A binder to this HEAT repeat domain-containing protein from Bacteroidaceae faced a mixed surface, on which leucine, isoleucine and phenylalanine side chains lay among several acidic residues. The chemical problem was to cover the nonpolar groups without stripping water from carboxylates and leaving them unpartnered.

Target sequence: MQQIQDKIDYEWVRLLNRRLSKAEVGDYAHRLHHDEQGIASLLHALHSSKDKRIAGNAAWILSNLDKTDKEIYLSTSYDEIADFVMTPNLSIRRGLVLSILFDMPVKTHLRIDLFDFCLSGMMDKKESDSTRSMMIKFSAKICSHFPDLANELILNLELLSNEMKPSISCASKNALNYLNKSNCSRRH

Starting sequence of the two-helix, 63-residue minibinder: MEEIQIYAYLYKRYLELEEMLMKLEEEGEGGSEFAKMLRKRYNMTERNLKRLAKEIAEELAKA

Predicted structure:
């Protein structure tokens, strides 16, 4: 078993050690449809690779998997991927890893540490704009499932609505609208 | 139960807001627009904690 997994991981190292086009990423994701072992091996390559190009390509392909593949083959790894996105000094863009989590069902267990991590990260100008935007979107999704957290996010979004960068202010406005529609009816 | 996790998180945030407000008061900034905003947030968090505490107590009483 260990030797087979190592051989599969080596193939991803070889295949992903280059720049991929959007079309190639889509093709890999399509060919992985219903391929449980292929998806698991790609996830292992994400975690195990020290090369940011390989790890970044693995994350990009995983984020482009069909929603049903994420639900069936990745949902049991939710906590593993959530821990990975919070790795100190992560070499790849965190927003890309969050994109993997975004389509996965998050109904069973709340990750408050991930929520707090996103609240801090969206305010951090050292993070890329795409990552900050994804942290906003992801935390808004968490609040749609756990409305008692919404006020914490709303206060950050009010501060970010004054952000000079259009991508961040637009993401904040969209998240506020999303929360208003999601939480119109109060819990009884 | 997620409600207990959320309560603990909000309570931690509540204490952080209290510390920030006390610091602003010590600095003579207790009447500032920033302090007013933080006090509004503090009061909202307090109401949410009270509501959550009641809901948690009701759920435990059903056991």
């Amino acid at each position: 078993m260990q030797q087979i997994q190592d051989k599969i991981d080596y193939e991803w190292v070889r295949l992903l050690n280059r720049r991929l086009s959007k079309a190639e990423v889509g093709d890999y994701a399509h060919r992985l449809h219903h391929d449980e072992q292929g998806i698991a091996s790609l996830l292992h390559a994400l975690h195990s690779s020290k090369d940011k190009r390989i790890a970044g390509n693995a994350a990009w392909i995983l984020s482009n998997l069909d929603k049903t593949d994420k639900e069936i083959y990745l949902s049991t790894s939710y906590d593993e991927i959530a821990d990975f996105v919070m790795t100190p000094n992560l070499s790849i863009r965190r927003g890309l890893v969050l994109s993997i989590l975004f389509d996965m069902p998050v109904k069973t267990h709340l990750r408050i540490d991930l929520f707090d991590f996103c609240l801090s990260g969206m305010m951090d100008k050292k993070e890329s704009d795409s990552t900050r935007s994804m942290m906003i979107k992801f935390s808004a999704k968490i609040c749609s499932h756990f409305p008692d957290l919404a006020n914490e996010l709303i206060l950050n979004l009010e501060l970010l609505s004054n952000e000079m960068k259009p991508s961040i202010s637009c993401a904040s406005k969209n998240a506020l609208n999303y929360l208003n529609k999601s939480n119109c009816s109060r819990r009884h | 139960m997620e409600e207990i996790q959320i309560y603990a998180y909000l309570y931690k945030r509540y204490l952080e807001l209290e510390e920030m407000l006390m610091k602003l008061e010590e600095e003579g900034e207790g009447g500032s627009e920033f302090a007013k905003m933080l006090r509004k947030r503090y009061n909202m968090t307090e109401r949410n904690l009270k509501r959550l505490a009641k809901e948690i107590a009701e759920e435990l009483a059903k056991a």

All structures and effects described here came from computational evaluation of the interface, not from experiment. Each candidate was made from, and compared with, the best design so far, called the baseline. Every mutation was in the binder, and residues numbered above 100 belong to the target.

## Y9R

Y9R was predicted to weaken binding severely. On the first helix, Y9 had rested against the target's I112, F115, D116 and L149 and hydrogen-bonded to D116. With arginine, the binder could no longer be placed reliably. Although arginine could in principle pair with D116, a flexible, charged side chain was probably a poor substitute for a ring among these hydrophobic neighbours.

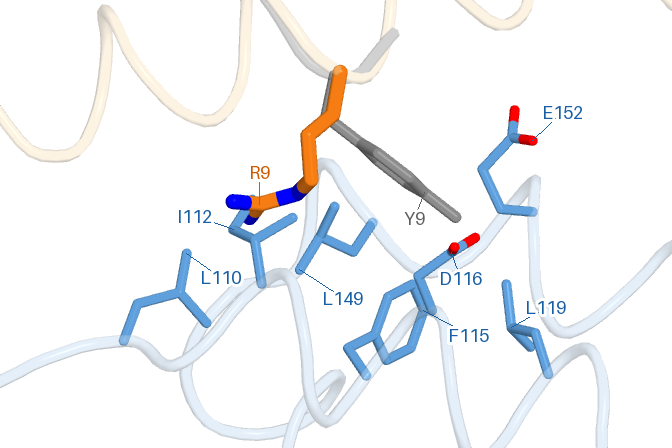
Y9R laid onto the earlier design's pose near I112, F115, D116 and L149, with the old side chain gray, the new one orange and target residues blue. In every panel, a dashed line is a polar contact in that particular model; the text goes by what most predictions agree on, which may be fewer bonds.

## M37I

M37I left predicted binding essentially unchanged. Methionine at this second-helix position had no consistent target contact, and isoleucine only grazed L155 and L159, apparently too lightly to matter. The starting design remained the baseline.

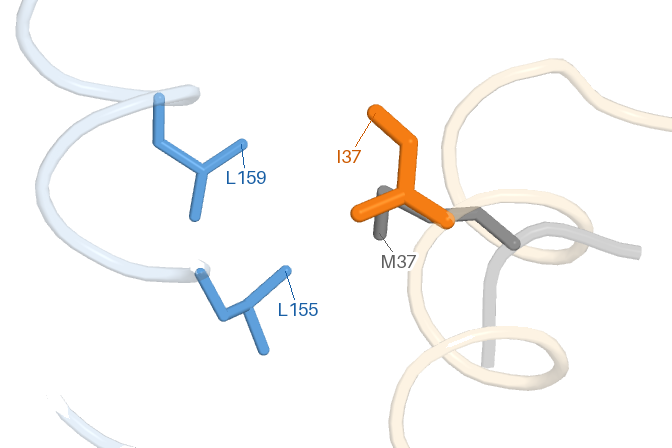
M37I beside the target's L155 and L159.

## L10H/L52I

The L10H/L52I candidate underperformed in silico. Histidine kept the contact of L10 with E152 and added a hydrogen bond to the D148 backbone, while isoleucine lay against D148 as L52 had. Elsewhere, the binder's K40 reached L155 and N48 hydrogen-bonded to N151, but R13 lost its salt bridge to D116. That loss may have outweighed the gains, although neither mutation could be blamed individually.

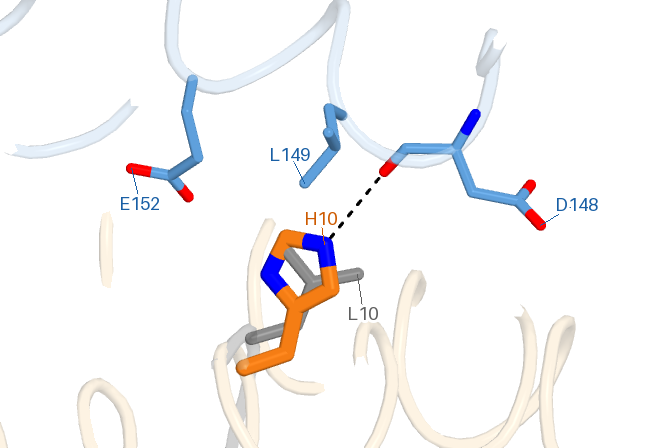
L10H near the target's D148, L149 and E152.

## E55Q

With E55Q, predicted binding held steady. E55, on the second helix, had formed a salt bridge with R187 while sitting close to the like charge of D148. Neutral glutamine only brushed D148, so an attraction and a repulsion disappeared together and may have cancelled.

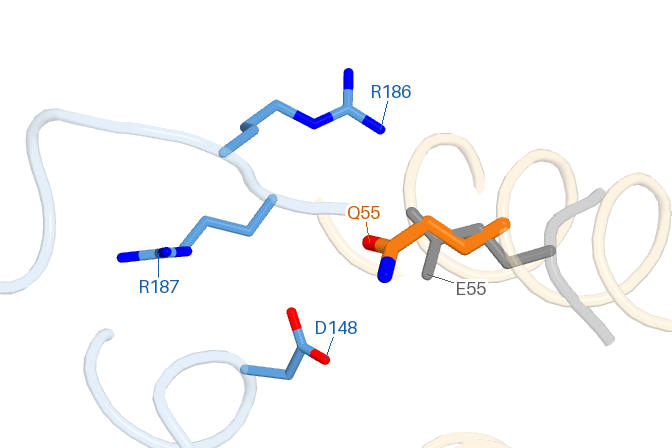
E55Q with the target's D148, R186 and R187.

## N48T

N48T was predicted to strengthen binding and became the baseline. Asparagine on the second helix had hardly reached N151, whereas threonine sat against D148. The binder's M37 also settled onto L155, while L52 lost its contact with D148. The compact, branched threonine may have let this helix seat more closely.

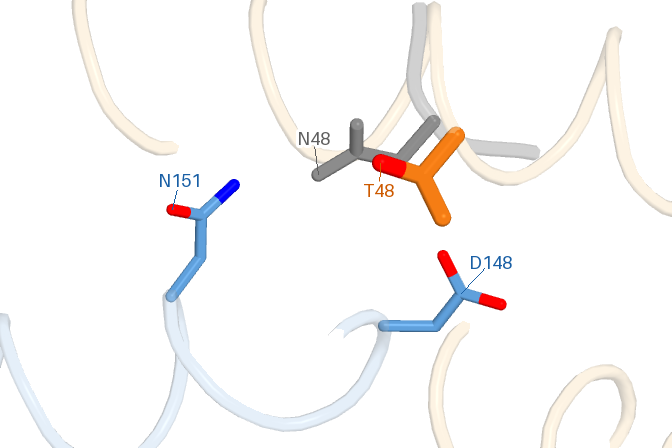
N48T beside the target's D148 and N151.

## M37I/R41S

M37I/R41S outperformed the baseline in silico, and both mutations were carried forward. R41 had lain across I154 and L155 and paired with E158; serine retained only L155. Position 37, which had touched L155 and L159, kept only L159. Meanwhile, the binder's K40 took over the salt bridge to E158, and L52 returned to D148.

Removing a long, charged side chain from a hydrophobic patch, while a neighbour supplied the charge, could explain the gain. The earlier neutrality of M37I pointed toward R41S, but that comparison predated N48T and did not isolate the cause here.

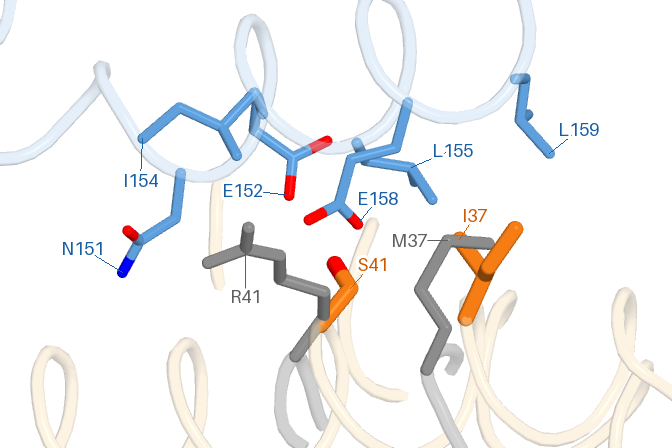
R41S and M37I near the target's I154, L155, E158 and L159.

## Q5K/S41L

Q5K/S41L made no appreciable difference in silico. Position 5, on the first helix, stayed marginal, with lysine just reaching I112. Leucine at 41 extended the contact with L155 to N151 and E152, but the binder's L10 and R13 no longer lay against E152, and F34 left L159. The added bulk seemed to redistribute contact without improving it.

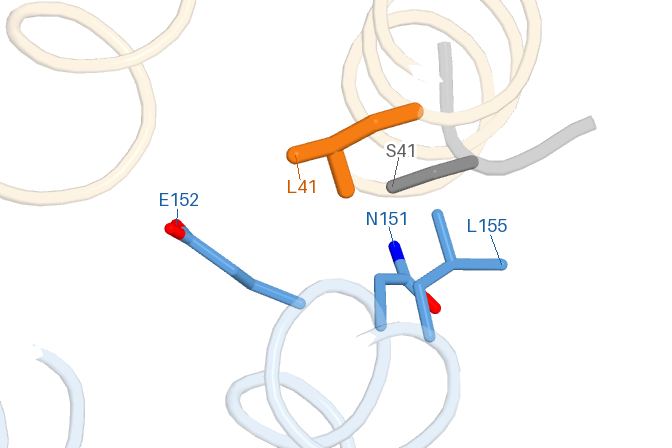
S41L with the target's N151, E152 and L155.

## F34Y/L38I

Predicted binding was unmoved by F34Y/L38I, both on the second helix. Tyrosine rested on L159 as phenylalanine had, and isoleucine, like leucine, only skimmed L155. The binder's Q5 gained contact with I112, but these conservative exchanges otherwise preserved the nonpolar surface presented to the target.

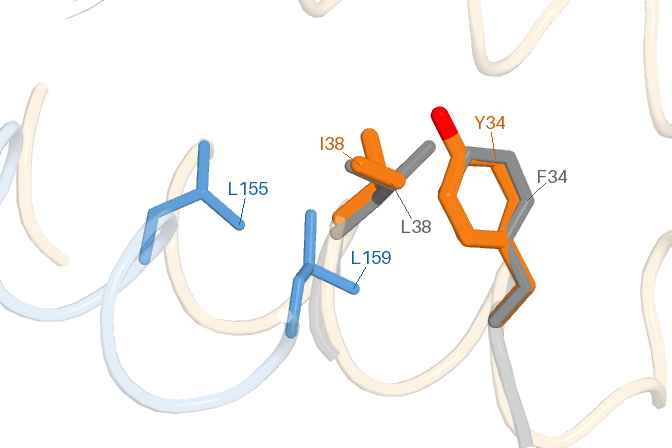
F34Y and L38I beside the target's L155 and L159.

## L52R

L52R underperformed in silico by a wide margin. Leucine on the second helix had lain against D148; arginine scarcely touched it and formed no salt bridge, while the binder's L10 gained contact with D148. These small changes did not explain so large a penalty. A charge at 52 may have disturbed packing between the binder's own helices.

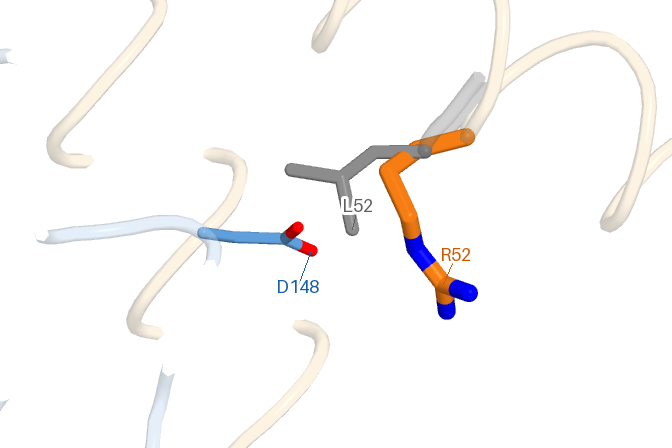
L52R near the target's D148.

## L17V

L17V neither strengthened nor weakened predicted binding. On the first helix, L17 had made only glancing contact with L155, so little was lost when the shorter valine fell out of reach. The binder's L38 moved onto L155 and T45 hydrogen-bonded to E152, without net benefit.

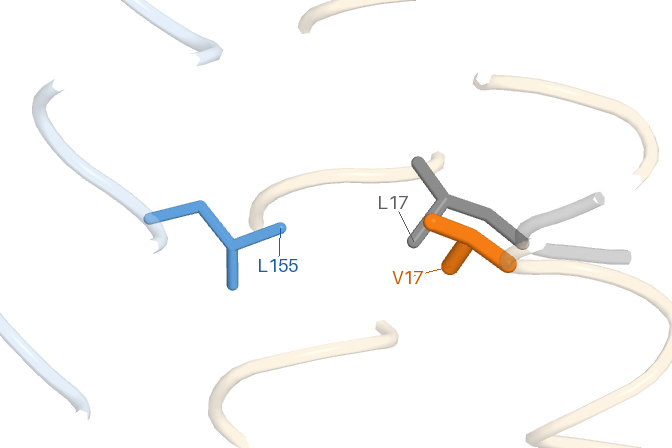
L17V near the target's L155.

## E3N

The E3N candidate matched the baseline in silico. Neither side chain made sustained contact with the target from the start of the first helix, so the lost charge had no evident partner. L52 slipped off D148 without penalty, suggesting that this contact was itself dispensable.

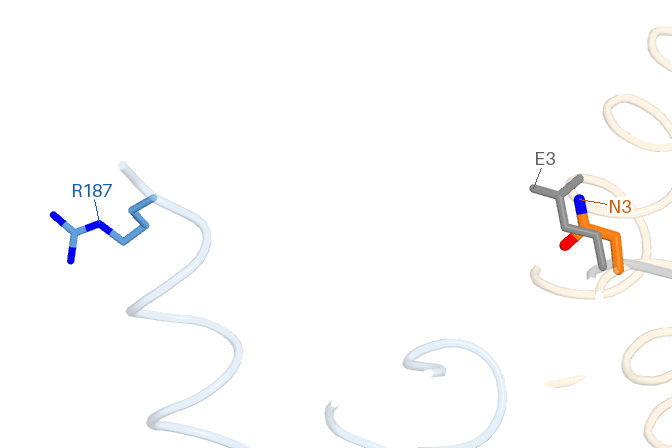
E3N with the target's R187.

## I6V/F34Y

I6V/F34Y had no clear effect on predicted binding. I6, on the first helix, had spanned L110, F146 and L149, whereas valine reached only L149. Tyrosine at 34 again kept L159. The hydrophobic patch around position 6 appeared to tolerate somewhat less coverage.

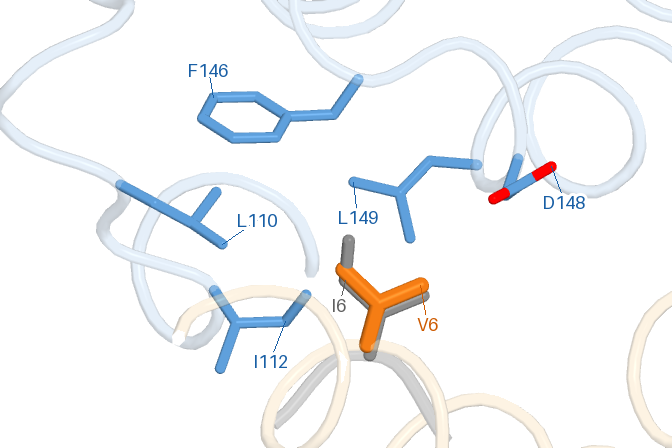
I6V among the target's L110, F146 and L149.

## Y9L/L52I

Y9L/L52I was predicted to weaken binding. Leucine at 9 still met I112, F115 and D116, but lost L149 and the hydrogen bond to D116; isoleucine at 52 stayed against D148. Elsewhere on the binder, K12 paired with D116, Q5 reached I112 and R13 reached L119, while I37 left L159 and K40 lost its bridge to E158.

Losing the reach and hydroxyl of tyrosine was a plausible cause, consistent with Y9R. However, L52I had now appeared in two underperforming candidates and could have contributed to both.

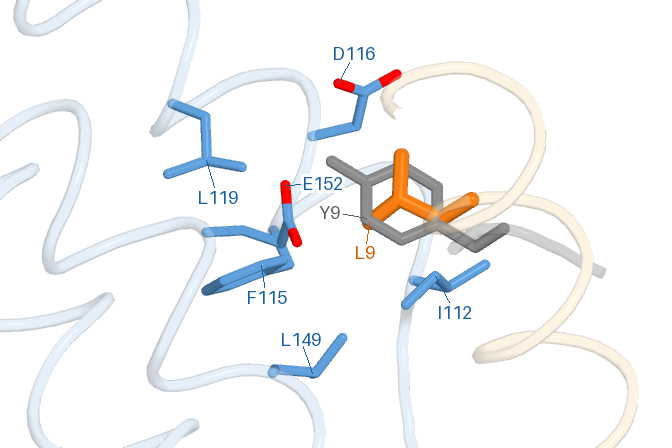
Y9L among the target's I112, F115, D116 and L149.

## L10I

L10I performed on a par with the baseline in silico. Isoleucine kept E152 and added contact with L149, while the binder's M44 gained a backbone hydrogen bond with N151 and T45 bonded to E152. The longer set of contacts did not amount to a better interface.

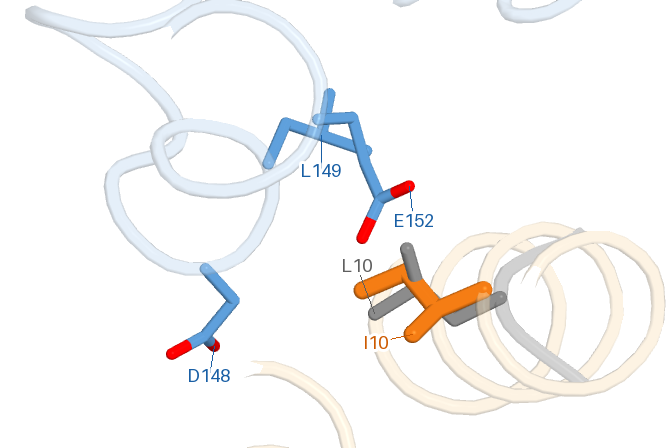
L10I beside the target's L149 and E152.

## R51K

Predicted binding stayed level with R51K. Lysine preserved the salt bridge from the second helix to D148, although it also approached the like charge of R186. Either basic side chain appeared adequate for this carboxylate.

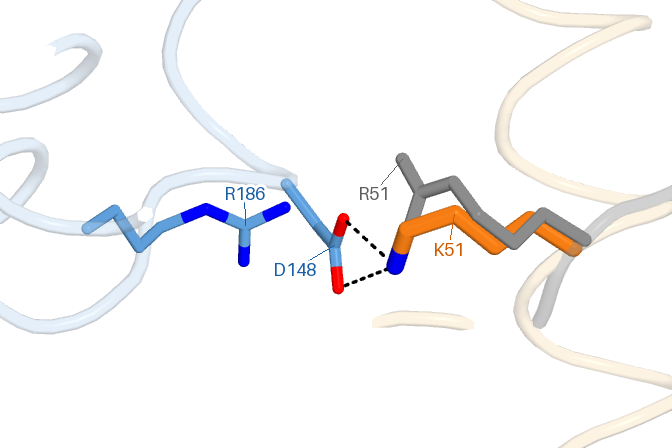
R51K with the target's D148 and R186.

## L17K

L17K outperformed the baseline in silico and was retained. Where leucine had merely grazed L155, lysine formed a salt bridge with E152. On the second helix, S41 gained a backbone hydrogen bond with N151, and T45 bonded to both N151 and E152. Since valine here had changed nothing, the benefit probably came from a positive charge on a side chain long enough to reach the carboxylate.

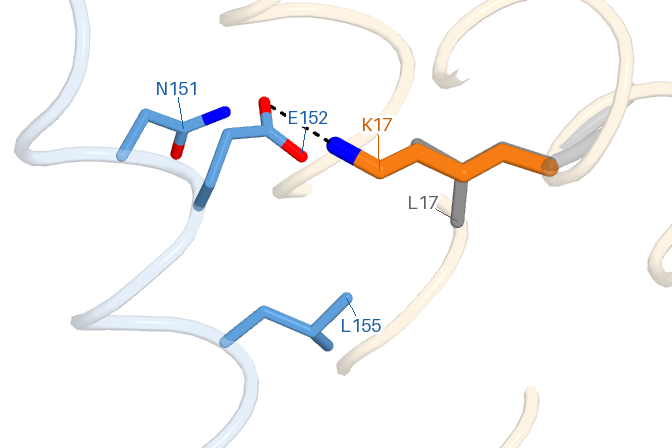
L17K near the target's N151, E152 and L155.

## L10N/R51K

L10N/R51K produced no net change in predicted binding. Asparagine traded the contact of L10 with E152 for a hydrogen bond to the D148 backbone, and lysine kept the D148 salt bridge. The binder's I6 reached D148, Y9 reached E152 and M44 gained a backbone hydrogen bond with N151, while the newly acquired bonds of S41 and T45 disappeared. The polar network around N151 thus seemed able to rearrange at little cost.

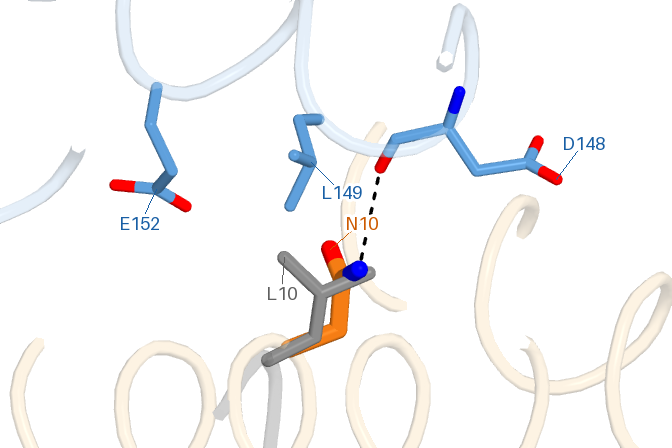
L10N near the target's D148, L149 and E152.

## E2Q

E2Q was neutral in silico. At the start of the first helix, glutamine lay against L110 and F146 just as glutamate had, suggesting that this contact relied on the shape of the side chain more than its charge.

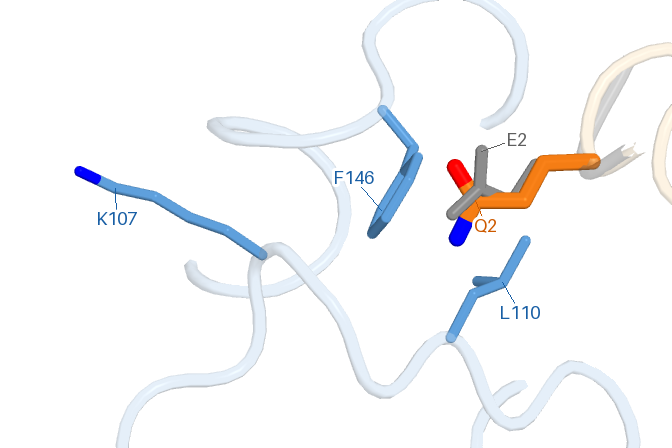
E2Q with the target's K107, L110 and F146.

## The resulting design and the preferences of the site

The best design carried L17K/M37I/R41S/N48T. It had a confidently modelled interface and was predicted to bind far more strongly than the starting design.

Final sequence: MEEIQIYAYLYKRYLEKEEMLMKLEEEGEGGSEFAKILRKSYNMTERTLKRLAKEIAEELAKA

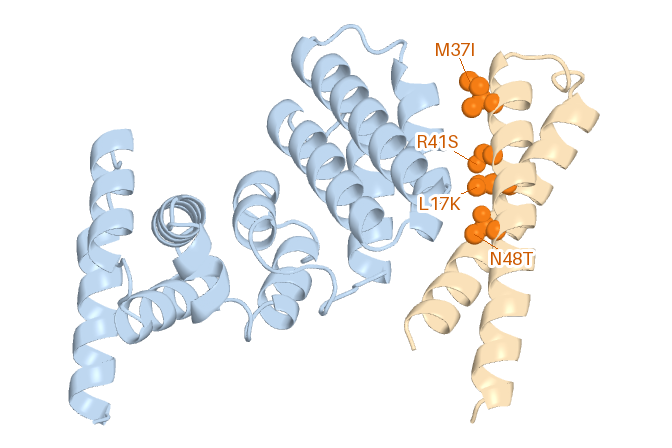
The whole final complex, with the target pale blue, the binder pale orange and the side chains that differ from the start as orange spheres.

On the first helix, the predictions favored tyrosine at binder position 9, covering the target's I112, F115 and L149 while hydrogen-bonding to D116. Positions 2 and 6 extended that coverage to L110 and F146 and accepted conservative changes. On the second helix, an aromatic residue at 34 and isoleucine at 37 met L159, serine or leucine suited position 41 over L155, and threonine was preferred to asparagine at 48. M44, S41 and T45 engaged N151, although their hydrogen bonds appeared interchangeable.

The favored design also met the target's carboxylates with long, basic side chains: R13 and K17 at E152, K40 at E158, and arginine or lysine at 51 for D148. A nearby acid did not by itself justify a positive charge, however. The predictions argued most strongly against arginine at 9 or 52, and more tentatively against leucine at 9, histidine at 10 and isoleucine at 52, which were tested only in pairs. They favored keeping Y9 and L52 intact and placing added charge where, as at 17, a poorly engaged side chain could reach a carboxylate.